# Side-chain substitutions in a minibinder against an Oceanospirillales heme-binding protein

The target was a heme-binding protein from Oceanospirillales.

Target sequence: MIKQLVTLGAVLSIAGAVQATELPQQAYLNLDTAQQLANAALTQCASDGYNVSVSVVDASGVTRVQIRADKAGPHTLESSRKKAYTSASMGRATADFAALIKKMPEVAGLRDMDPNILILGGGLPLSVADQKIGGIGVGGAPGGHLDQACAQAAIDKVLGEK

Starting binder sequence: SDSDGLTPEEKAANEAALEENLIELEFELAVARKLVREARSPGDKERLRRELLEWVYDQYIKHFRLAKEDAEALRRSVREYLHQ

The two are predicted to dock like this:
């Protein structure tokens, strides 16, 4: 009485586990939020008596929204975009770099690092939960501090919910 | 000369504020000159220069209440810069 044992050879799965790097997660600046920010900054500047353009860019400095008040200088679409790009790229208010150059003229070369950089007040970084999501720039008021005040009011209104 | 009836103290305050803003204006005008240079027609270039001078009037000359001679000097300098 001999039962034939059929040895099924175990198929060794030598699929080495592909060790995938866990990718970081990043908050995304959607169009609705960008529009609310742009509109809030324009409205604030208009109430202050200033005709401005506002630009909102994503974390890569790519434009999400641009708006121009009817009497804003035609260059302010571009200058507000560059202020937004600068704050998104460098992670600080554009006025902070203007102040740095004034205090330390030897770093004036910061203005020349990239053709999209404009180190004038009016650009602010956009962040949520310590994550950079983009930048906002305002151009056309008679001083960069006035441009920046409009941008800050927009951030407080749209992103500063408590 | 007496511009708009401002006191000496008010004139000094306006001049100090303008001086700070003229540095910023120079950088804004660099953006503006590139826009004018890239316009495709002489008519578009002249239209842009006119709009930019109106913007300078509204946001600097009028806002800071510049005396006539200072306003004329600023307008001349801006116009010259926008033709370069």
């Amino acid at each position: 009485m001999i039962k034939q044992l059929v040895t099924l050879g175990a198929v060794l799965s030598i699929a080495g586990a592909v060790q995938a790097t866990e990718l970081p997660q990043q908050a995304y600046l959607n169009l609705d939020t960008a529009q609310q920010l742009a509109n809030a900054a324009l409205t604030q500047c208009a109430s202050d008596g200033y005709n401005v353009s506002v630009s909102v860019v994503d974390a890569s400095g790519v434009t999400r929204v641009q708006i121009r008040a009817d009497k804003a200088g035609p260059h302010t679409l571009e200058s507000s975009r560059k202020k937004a790009y600068t704050s998104a790229s460098m992670g600080r208010a554009t006025a902070d770099f203007a102040a740095l150059i004034k205090k330390m003229p030897e770093v004036a070369g910061l203005r020349d690092m990239d053709p999209n950089i404009l180190i004038l007040g009016g650009g602010l970084p956009l962040s949520v939960a310590d994550q950079k999501i983009g930048g906002i720039g305002v151009g056309g008021a008679p001083g960069g501090h006035l441009d920046q005040a409009c941008a800050q009011a927009a951030i407080d209104k749209v992103l500063g919910e408590k | 000369s007496d511009s708009d009836g401002l006191t000496p103290e008010e004139k000094a305050a306006n001049e100090a504020a303008l001086e700070e803003n003229l540095i910023e204006l120079e950088f804004e005008l660099a953006v503006a000159r590139k826009l004018v240079r890239e316009a495709r027609s002489p008519g578009d270039k002249e239209r842009l220069r006119r709009e930019l001078l109106e913007w300078v009037y509204d946001q600097y000359i009028k806002h800071f209440r510049l005396a006539k001679e200072d306003a004329e000097a600023l307008r001349r300098s801006v116009r010259e810069y926008l033709h370069q």

Every structure and every gain, loss or tie described here was computed rather than measured.

## 1. V31A

The starting design served as the first reference. V31A shortened a valine in the binder's first helix that rested against target residues E78 and S79. Under this substitution, predicted affinity moved sharply downward. The variant could not be placed on the target with confidence, so its contacts were unknown. The two methyl groups lost from valine probably supplied packing that alanine could not reach far enough to replace.

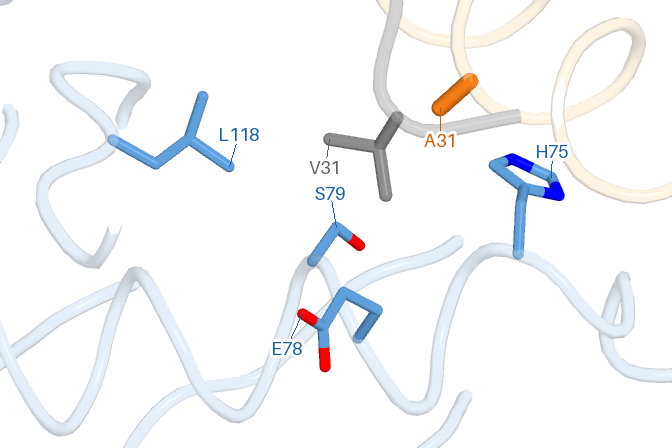
V31A beside target H75, E78, S79 and L118, with the old side chain in gray, the new one in orange and target residues in blue. Dashes in these pictures mark polar contacts in a single prediction; the description keeps to bonds found in a majority of the models.

## 2. L48M

L48M replaced a leucine in the binder's second helix that lay against target P74. Judged against the reference, the effect on computed binding was about neutral, and leucine was retained. Methionine only grazed P74, and binder L35 lost its contact with the same proline, which suggested that this edge of the interface tolerated some loosening.

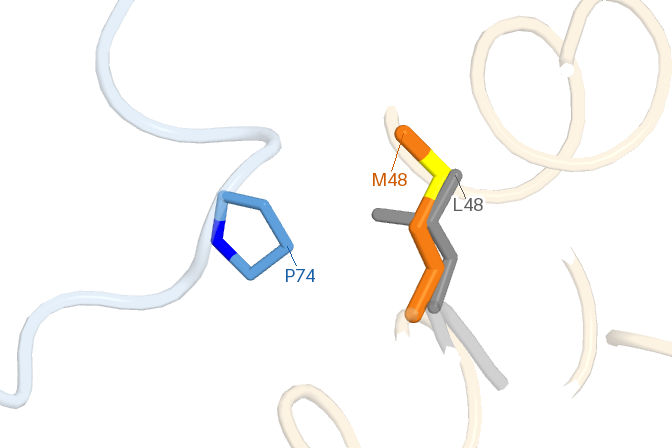
L48M beside target P74.

## 3. F64Y

F64Y added a hydroxyl group to a second-helix phenylalanine that made only glancing contact with target P142. With this substitution, the complex was predicted to be more stable, and the variant became the reference. The tyrosine settled against P142 and formed a hydrogen bond to its backbone. Proline has no amide hydrogen to donate, but its carbonyl can accept one, so the hydroxyl plausibly turned a marginal contact into an anchored one.

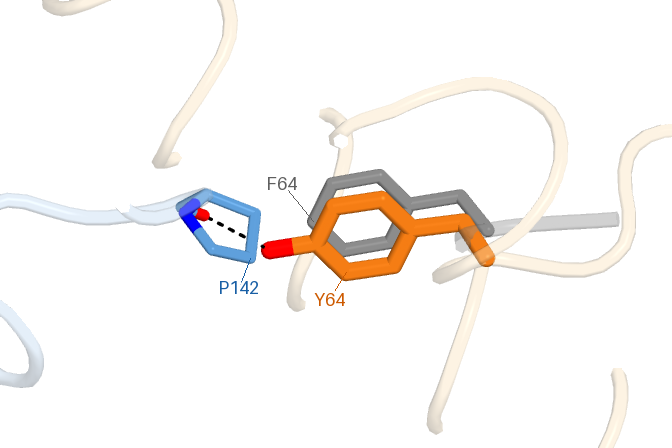
F64Y beside target P142.

## 4. E24M

E24M put a nonpolar side chain in place of a first-helix glutamate that touched target L120 and hydrogen-bonded to the backbone of target G144. For modelled binding, the substitution was very harmful. No reliable arrangement of the complex emerged. Methionine might suit a neighboring leucine, but it cannot match a carboxylate as a hydrogen-bond acceptor, and loss of the link to G144 was the likely cause.

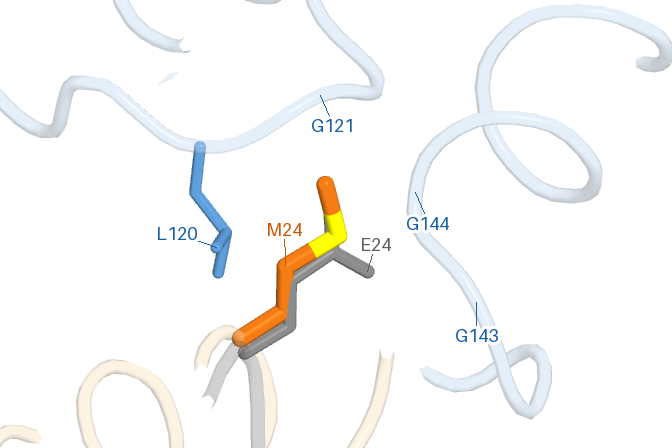
E24M among target L120, G121, G143 and G144.

## 5. A32Y

A32Y introduced an aromatic ring where a first-helix alanine met target H75. In the prediction, the variant fell far short of the reference. Its position on the target was uncertain, leaving no contacts to interpret. Since a single methyl group already reached H75, there was probably no room for tyrosine.

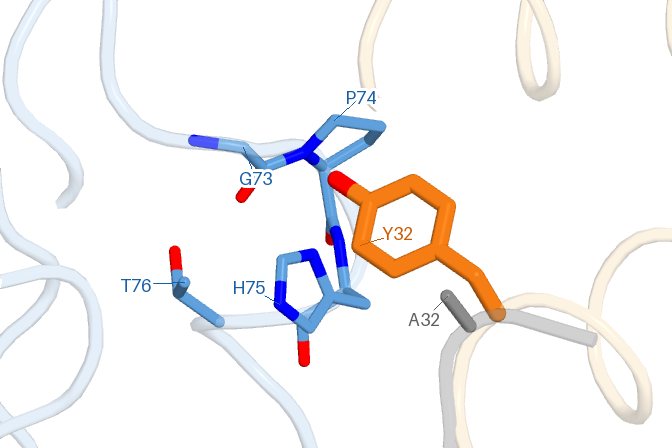
A32Y, with the variant overlaid on the earlier design's pose, near target G73, P74, H75 and T76.

## 6. H63R

H63R exchanged a second-helix histidine, in contact with target Y50 and P142, for a longer, positively charged residue. Expected affinity moved steeply downward. Arginine kept both contacts and added a hydrogen bond to the backbone of target G49, so the contacts did not explain the loss. A compact ring may have fitted at less cost than a flexible, strongly hydrated side chain.

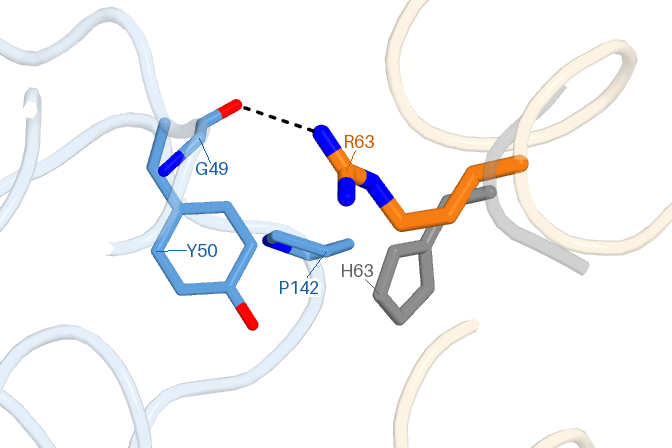
H63R with target G49, Y50 and P142.

## 7. Y60W

Y60W enlarged a second-helix aromatic residue that leaned on target P142. The effect on predicted binding was an improvement, and the variant, carrying both F64Y and Y60W, became the reference. Tryptophan touched the same proline and gained no new partner. Proline rings associate favorably with aromatic faces, and the broader indole may have covered this one more fully.

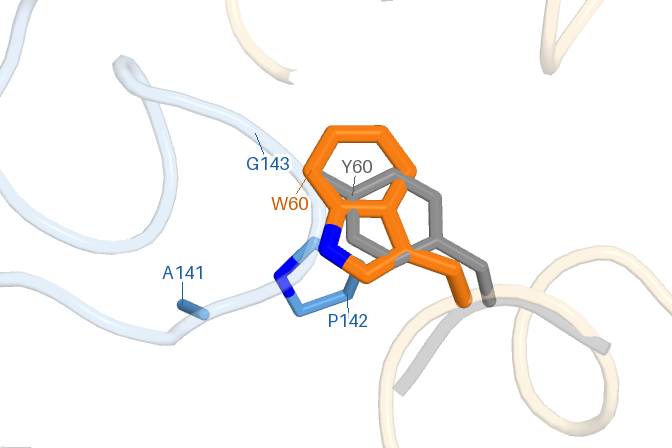
Y60W beside target A141, P142 and G143.

## 8. E28Y and V31G

This variant combined E28Y and V31G in the binder's first helix. On the target, the glutamate had hydrogen-bonded to H75 and S79, touched H75 and L120, and formed a salt bridge with K83, while lying near the like charge of D147. The valine had contacted target E78, S79 and L118. With both substitutions, the modelled complex was much less stable.

The new tyrosine lay against target H75 and S79 and hydrogen-bonded to K83, D147 and the G140 backbone, whereas the glycine scarcely reached H75. Binder Q59 gained a hydrogen bond to the target's G140 backbone. However, binder F27 and L48 lost contact with target R111 and P74, respectively, and the salt bridge from binder E51 to target R68 disappeared. Lost packing and charge pairing, along with glycine's low helix propensity, may have outweighed the new bonds, although the two substitutions' shares could not be separated.

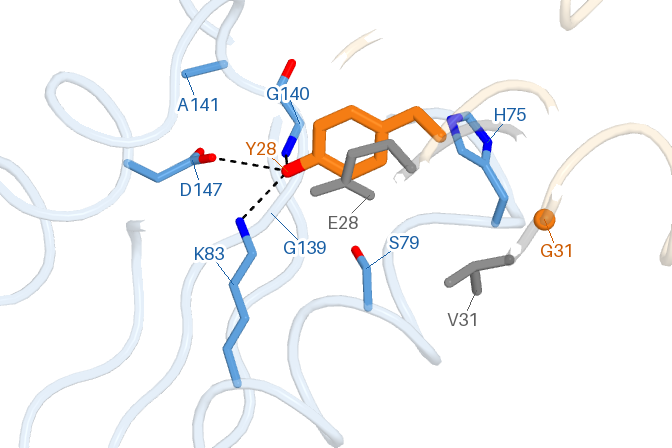
E28Y and V31G, with target residues including H75, S79, K83, G140 and D147.

## 9. L35A

L35A trimmed a first-helix leucine that covered target P74 and H75. For predicted binding, this was highly detrimental. Alanine made no persistent contact with the target, and binder Y64 also lost its packing against target P142. The leucine's reach appeared to matter both for local burial and for seating more distant parts of the binder.

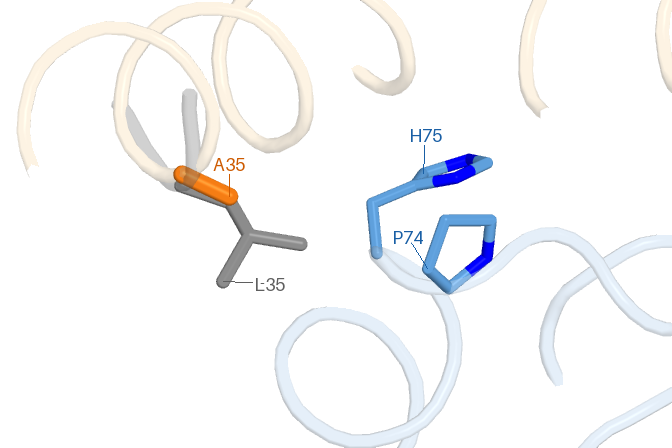
L35A beside target P74 and H75.

## 10. E28S

E28S placed a small, neutral residue at the first-helix site where glutamate engaged target H75, S79, K83 and L120. The variant was computed to underperform the reference. Serine merely brushed H75 and L120, with neither the hydrogen bonds nor the salt bridge, and binder Y64 no longer rested against target P142. Those interactions were apparently worth more than any relief from repulsion by target D147.

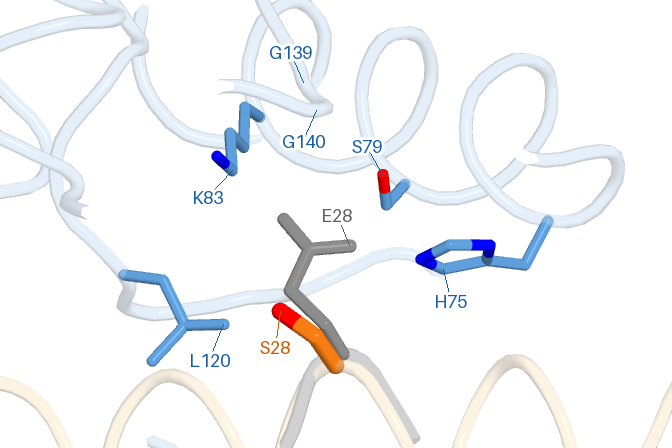
E28S, with target residues including H75, S79, K83 and L120.

## 11. Y64V

Y64V removed the second-helix tyrosine that lay against target P142 and bonded to its backbone. Under this substitution, predicted affinity dropped a long way. Valine had no lasting contact with the target. Together with the earlier phenylalanine, it suggested that this position needed length to reach the proline and benefited further from a hydrogen-bond donor at the tip.

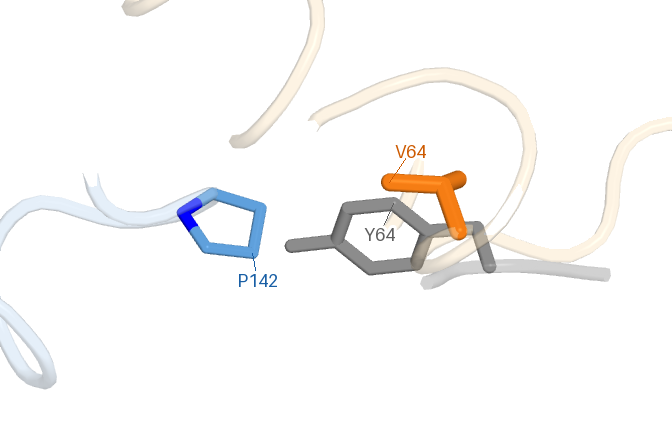
Y64V with target P142.

## 12. E24D

E24D shortened by one methylene group the first-helix glutamate that contacted target L120 and the backbone of target G144. The effect on computed binding was favorable, and the variant became the reference. Aspartate preserved the L120 contact and the G144 hydrogen bond while also fitting against target G143. Unlike methionine, it retained the carboxylate, and its shorter chain may have presented that group to the loop with less loss of flexibility.

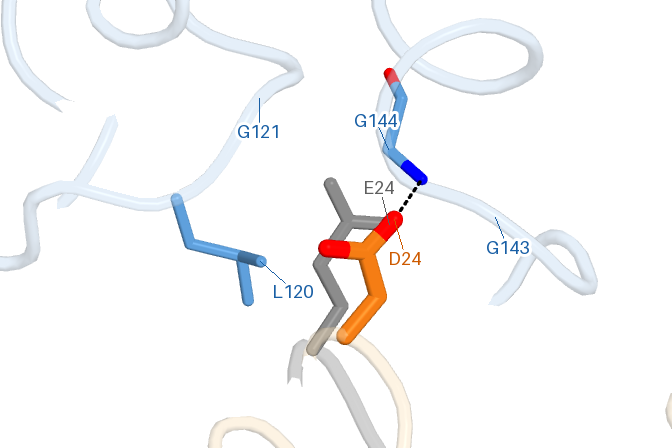
E24D among target L120, G121, G143 and G144.

## 13. E15R and I23E

E15R and I23E changed two first-helix residues, neither of which touched the target consistently. With the pair, the complex was expected to be more stable, and both were carried into the reference. The arginine still had no regular partner on the target, and the glutamate just reached target K102. Binder D24 lost its contact with target G143, as did binder V31 with target L118.

These contacts offered little explanation. Attraction to K102 or a changed charge balance along the binder's helix might have contributed, but neither substitution was tested alone.

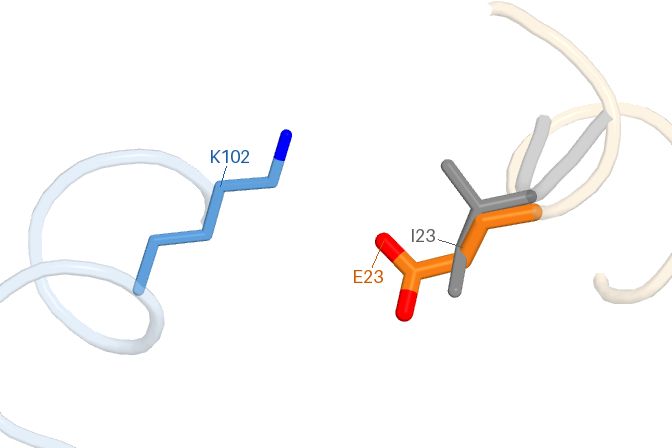
I23E with target K102.

## 14. L18F

L18F replaced a first-helix leucine that had no sustained contact with the target. For modelled binding, the substitution was essentially inconsequential, and the reference stood. Phenylalanine likewise stayed clear of the target, although binder Q59 lost contact with target Y50. The site was probably too far from the interface for a larger nonpolar surface to help.

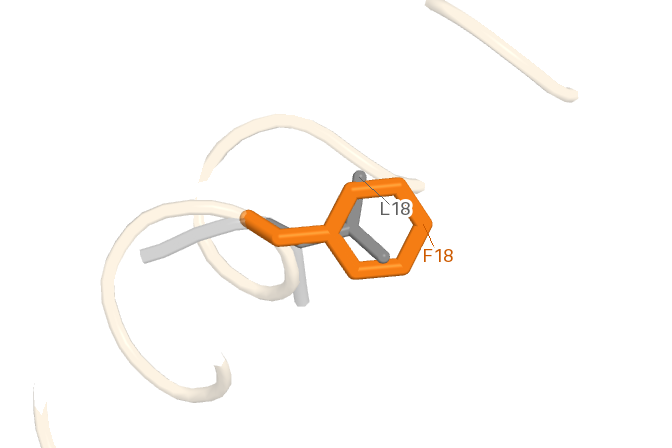
L18F, with no target residue near enough to be drawn.

## 15. E28R

E28R reversed the charge of the first-helix glutamate that paired with target K83, hydrogen-bonded to H75 and S79, and touched L120. The variant was predicted to perform far below the reference, and no dependable binding geometry was found. Arginine could in principle have paired with target D147, but its bulk and its repulsion by K83 probably dominated. That would explain why it cost more than simply removing the charge with serine.

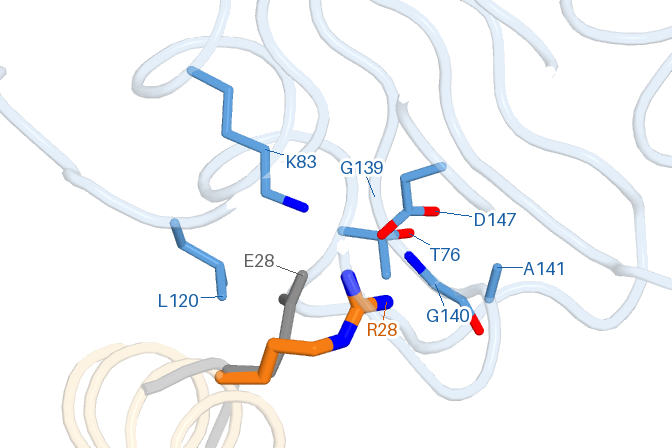
E28R, with the variant overlaid on the earlier design's pose, near target residues including K83, L120 and D147.

## 16. L52V

L52V shortened a second-helix leucine that sat against target P74 and H75. Computed affinity hardly moved, and leucine was kept. Valine still met P74 but no longer H75, and binder E28 lost its hydrogen bond to that histidine. A smaller nonpolar residue seemed sufficient here, perhaps because the proline remained covered.

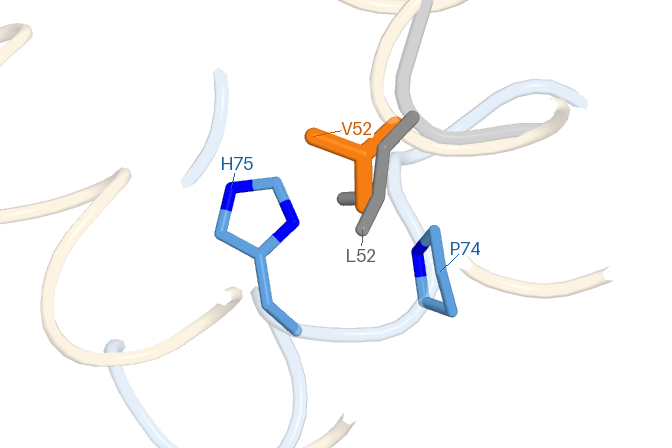
L52V beside target P74 and H75.

## 17. W55Y

W55Y replaced a second-helix tryptophan that lay across target G73, H75 and G140 and hydrogen-bonded to the G140 backbone. The predicted effect on binding was roughly neutral, leaving the reference unchanged. Tyrosine covered the same residues without the hydrogen bond, and binder Q59 lost contact with target Y50. Glycines leave the backbone exposed to a flat ring, and this packing probably mattered more than the bond.

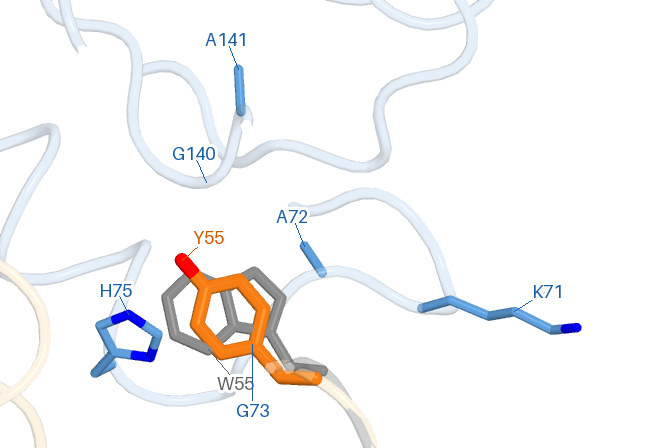
W55Y, with target residues including G73, H75 and G140.

## 18. F27E

F27E introduced a negative charge where a first-helix phenylalanine rested on target R111 and L120. The modelled complex was about as stable as before, and the substitution was not carried forward. Glutamate formed a salt bridge with R111 and kept the L120 contact, while binder V31 regained contact with target L118. Arginine offers both a packing surface and a charge, and one kind of interaction apparently compensated for the other.

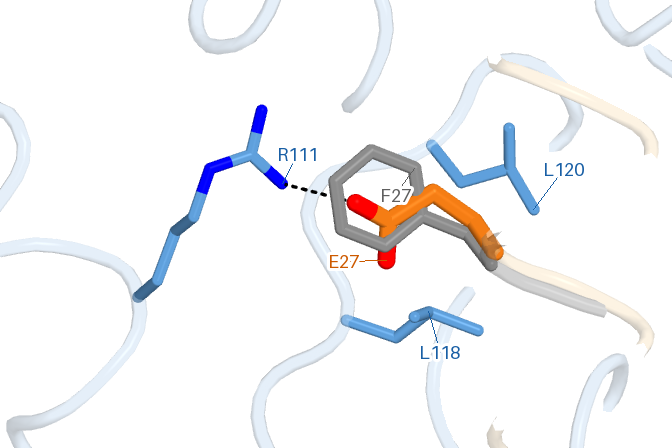
F27E with target R111, L118 and L120.

## The final design

The best design was variant 13, which carried E15R, I23E, E24D, Y60W and F64Y. It was predicted to bind far better than the starting design, and its interface was modelled with confidence.

Final binder sequence: SDSDGLTPEEKAANRAALEENLEDLEFELAVARKLVREARSPGDKERLRRELLEWVYDQWIKHYRLAKEDAEALRRSVREYLHQ

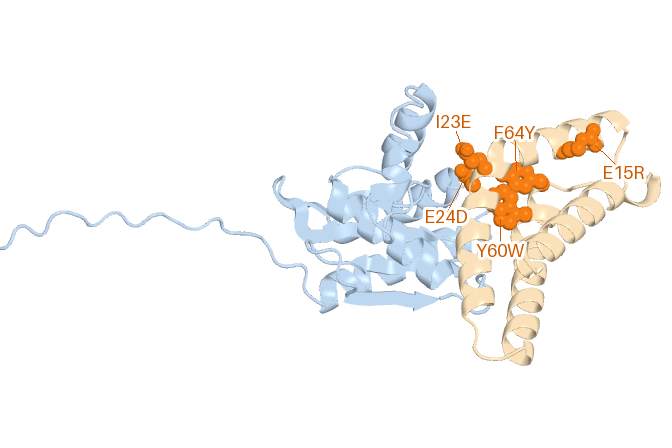
The whole final complex, with the target in pale blue, the binder in pale orange and the side chains that differ from the start as orange spheres.

## What this target wants from a binder

On the binder's first helix, the predictions favored two carboxylates and closely sized nonpolar residues. Position 24 did best with aspartate directed at the backbone of target G144, and position 28 with glutamate among target H75, S79 and K83. Binder V31 and L35 supplied packing against target E78 and S79 and against P74 and H75, respectively, while binder position 32 favored alanine over a bulky ring.

On the second helix, the predictions favored rings around target P142: tryptophan at binder position 60, histidine at 63 and a hydrogen-bonding tyrosine at 64. There was more latitude elsewhere in the binder, with little computed change for methionine at 48, valine at 52, tyrosine at 55 or, in the first helix, phenylalanine at 18 and glutamate at 27. Binder R15 and E23 were supported only as a pair.

The changes to avoid, according to the predictions, were removing the carboxylate at binder position 24 or 28, shrinking 31, 35 or 64, crowding 32, and placing arginine at 28 or 63. Extra hydrogen bonds did not by themselves ensure better predicted binding, which seemed to depend as much on side chains of the size and charge that suited each site.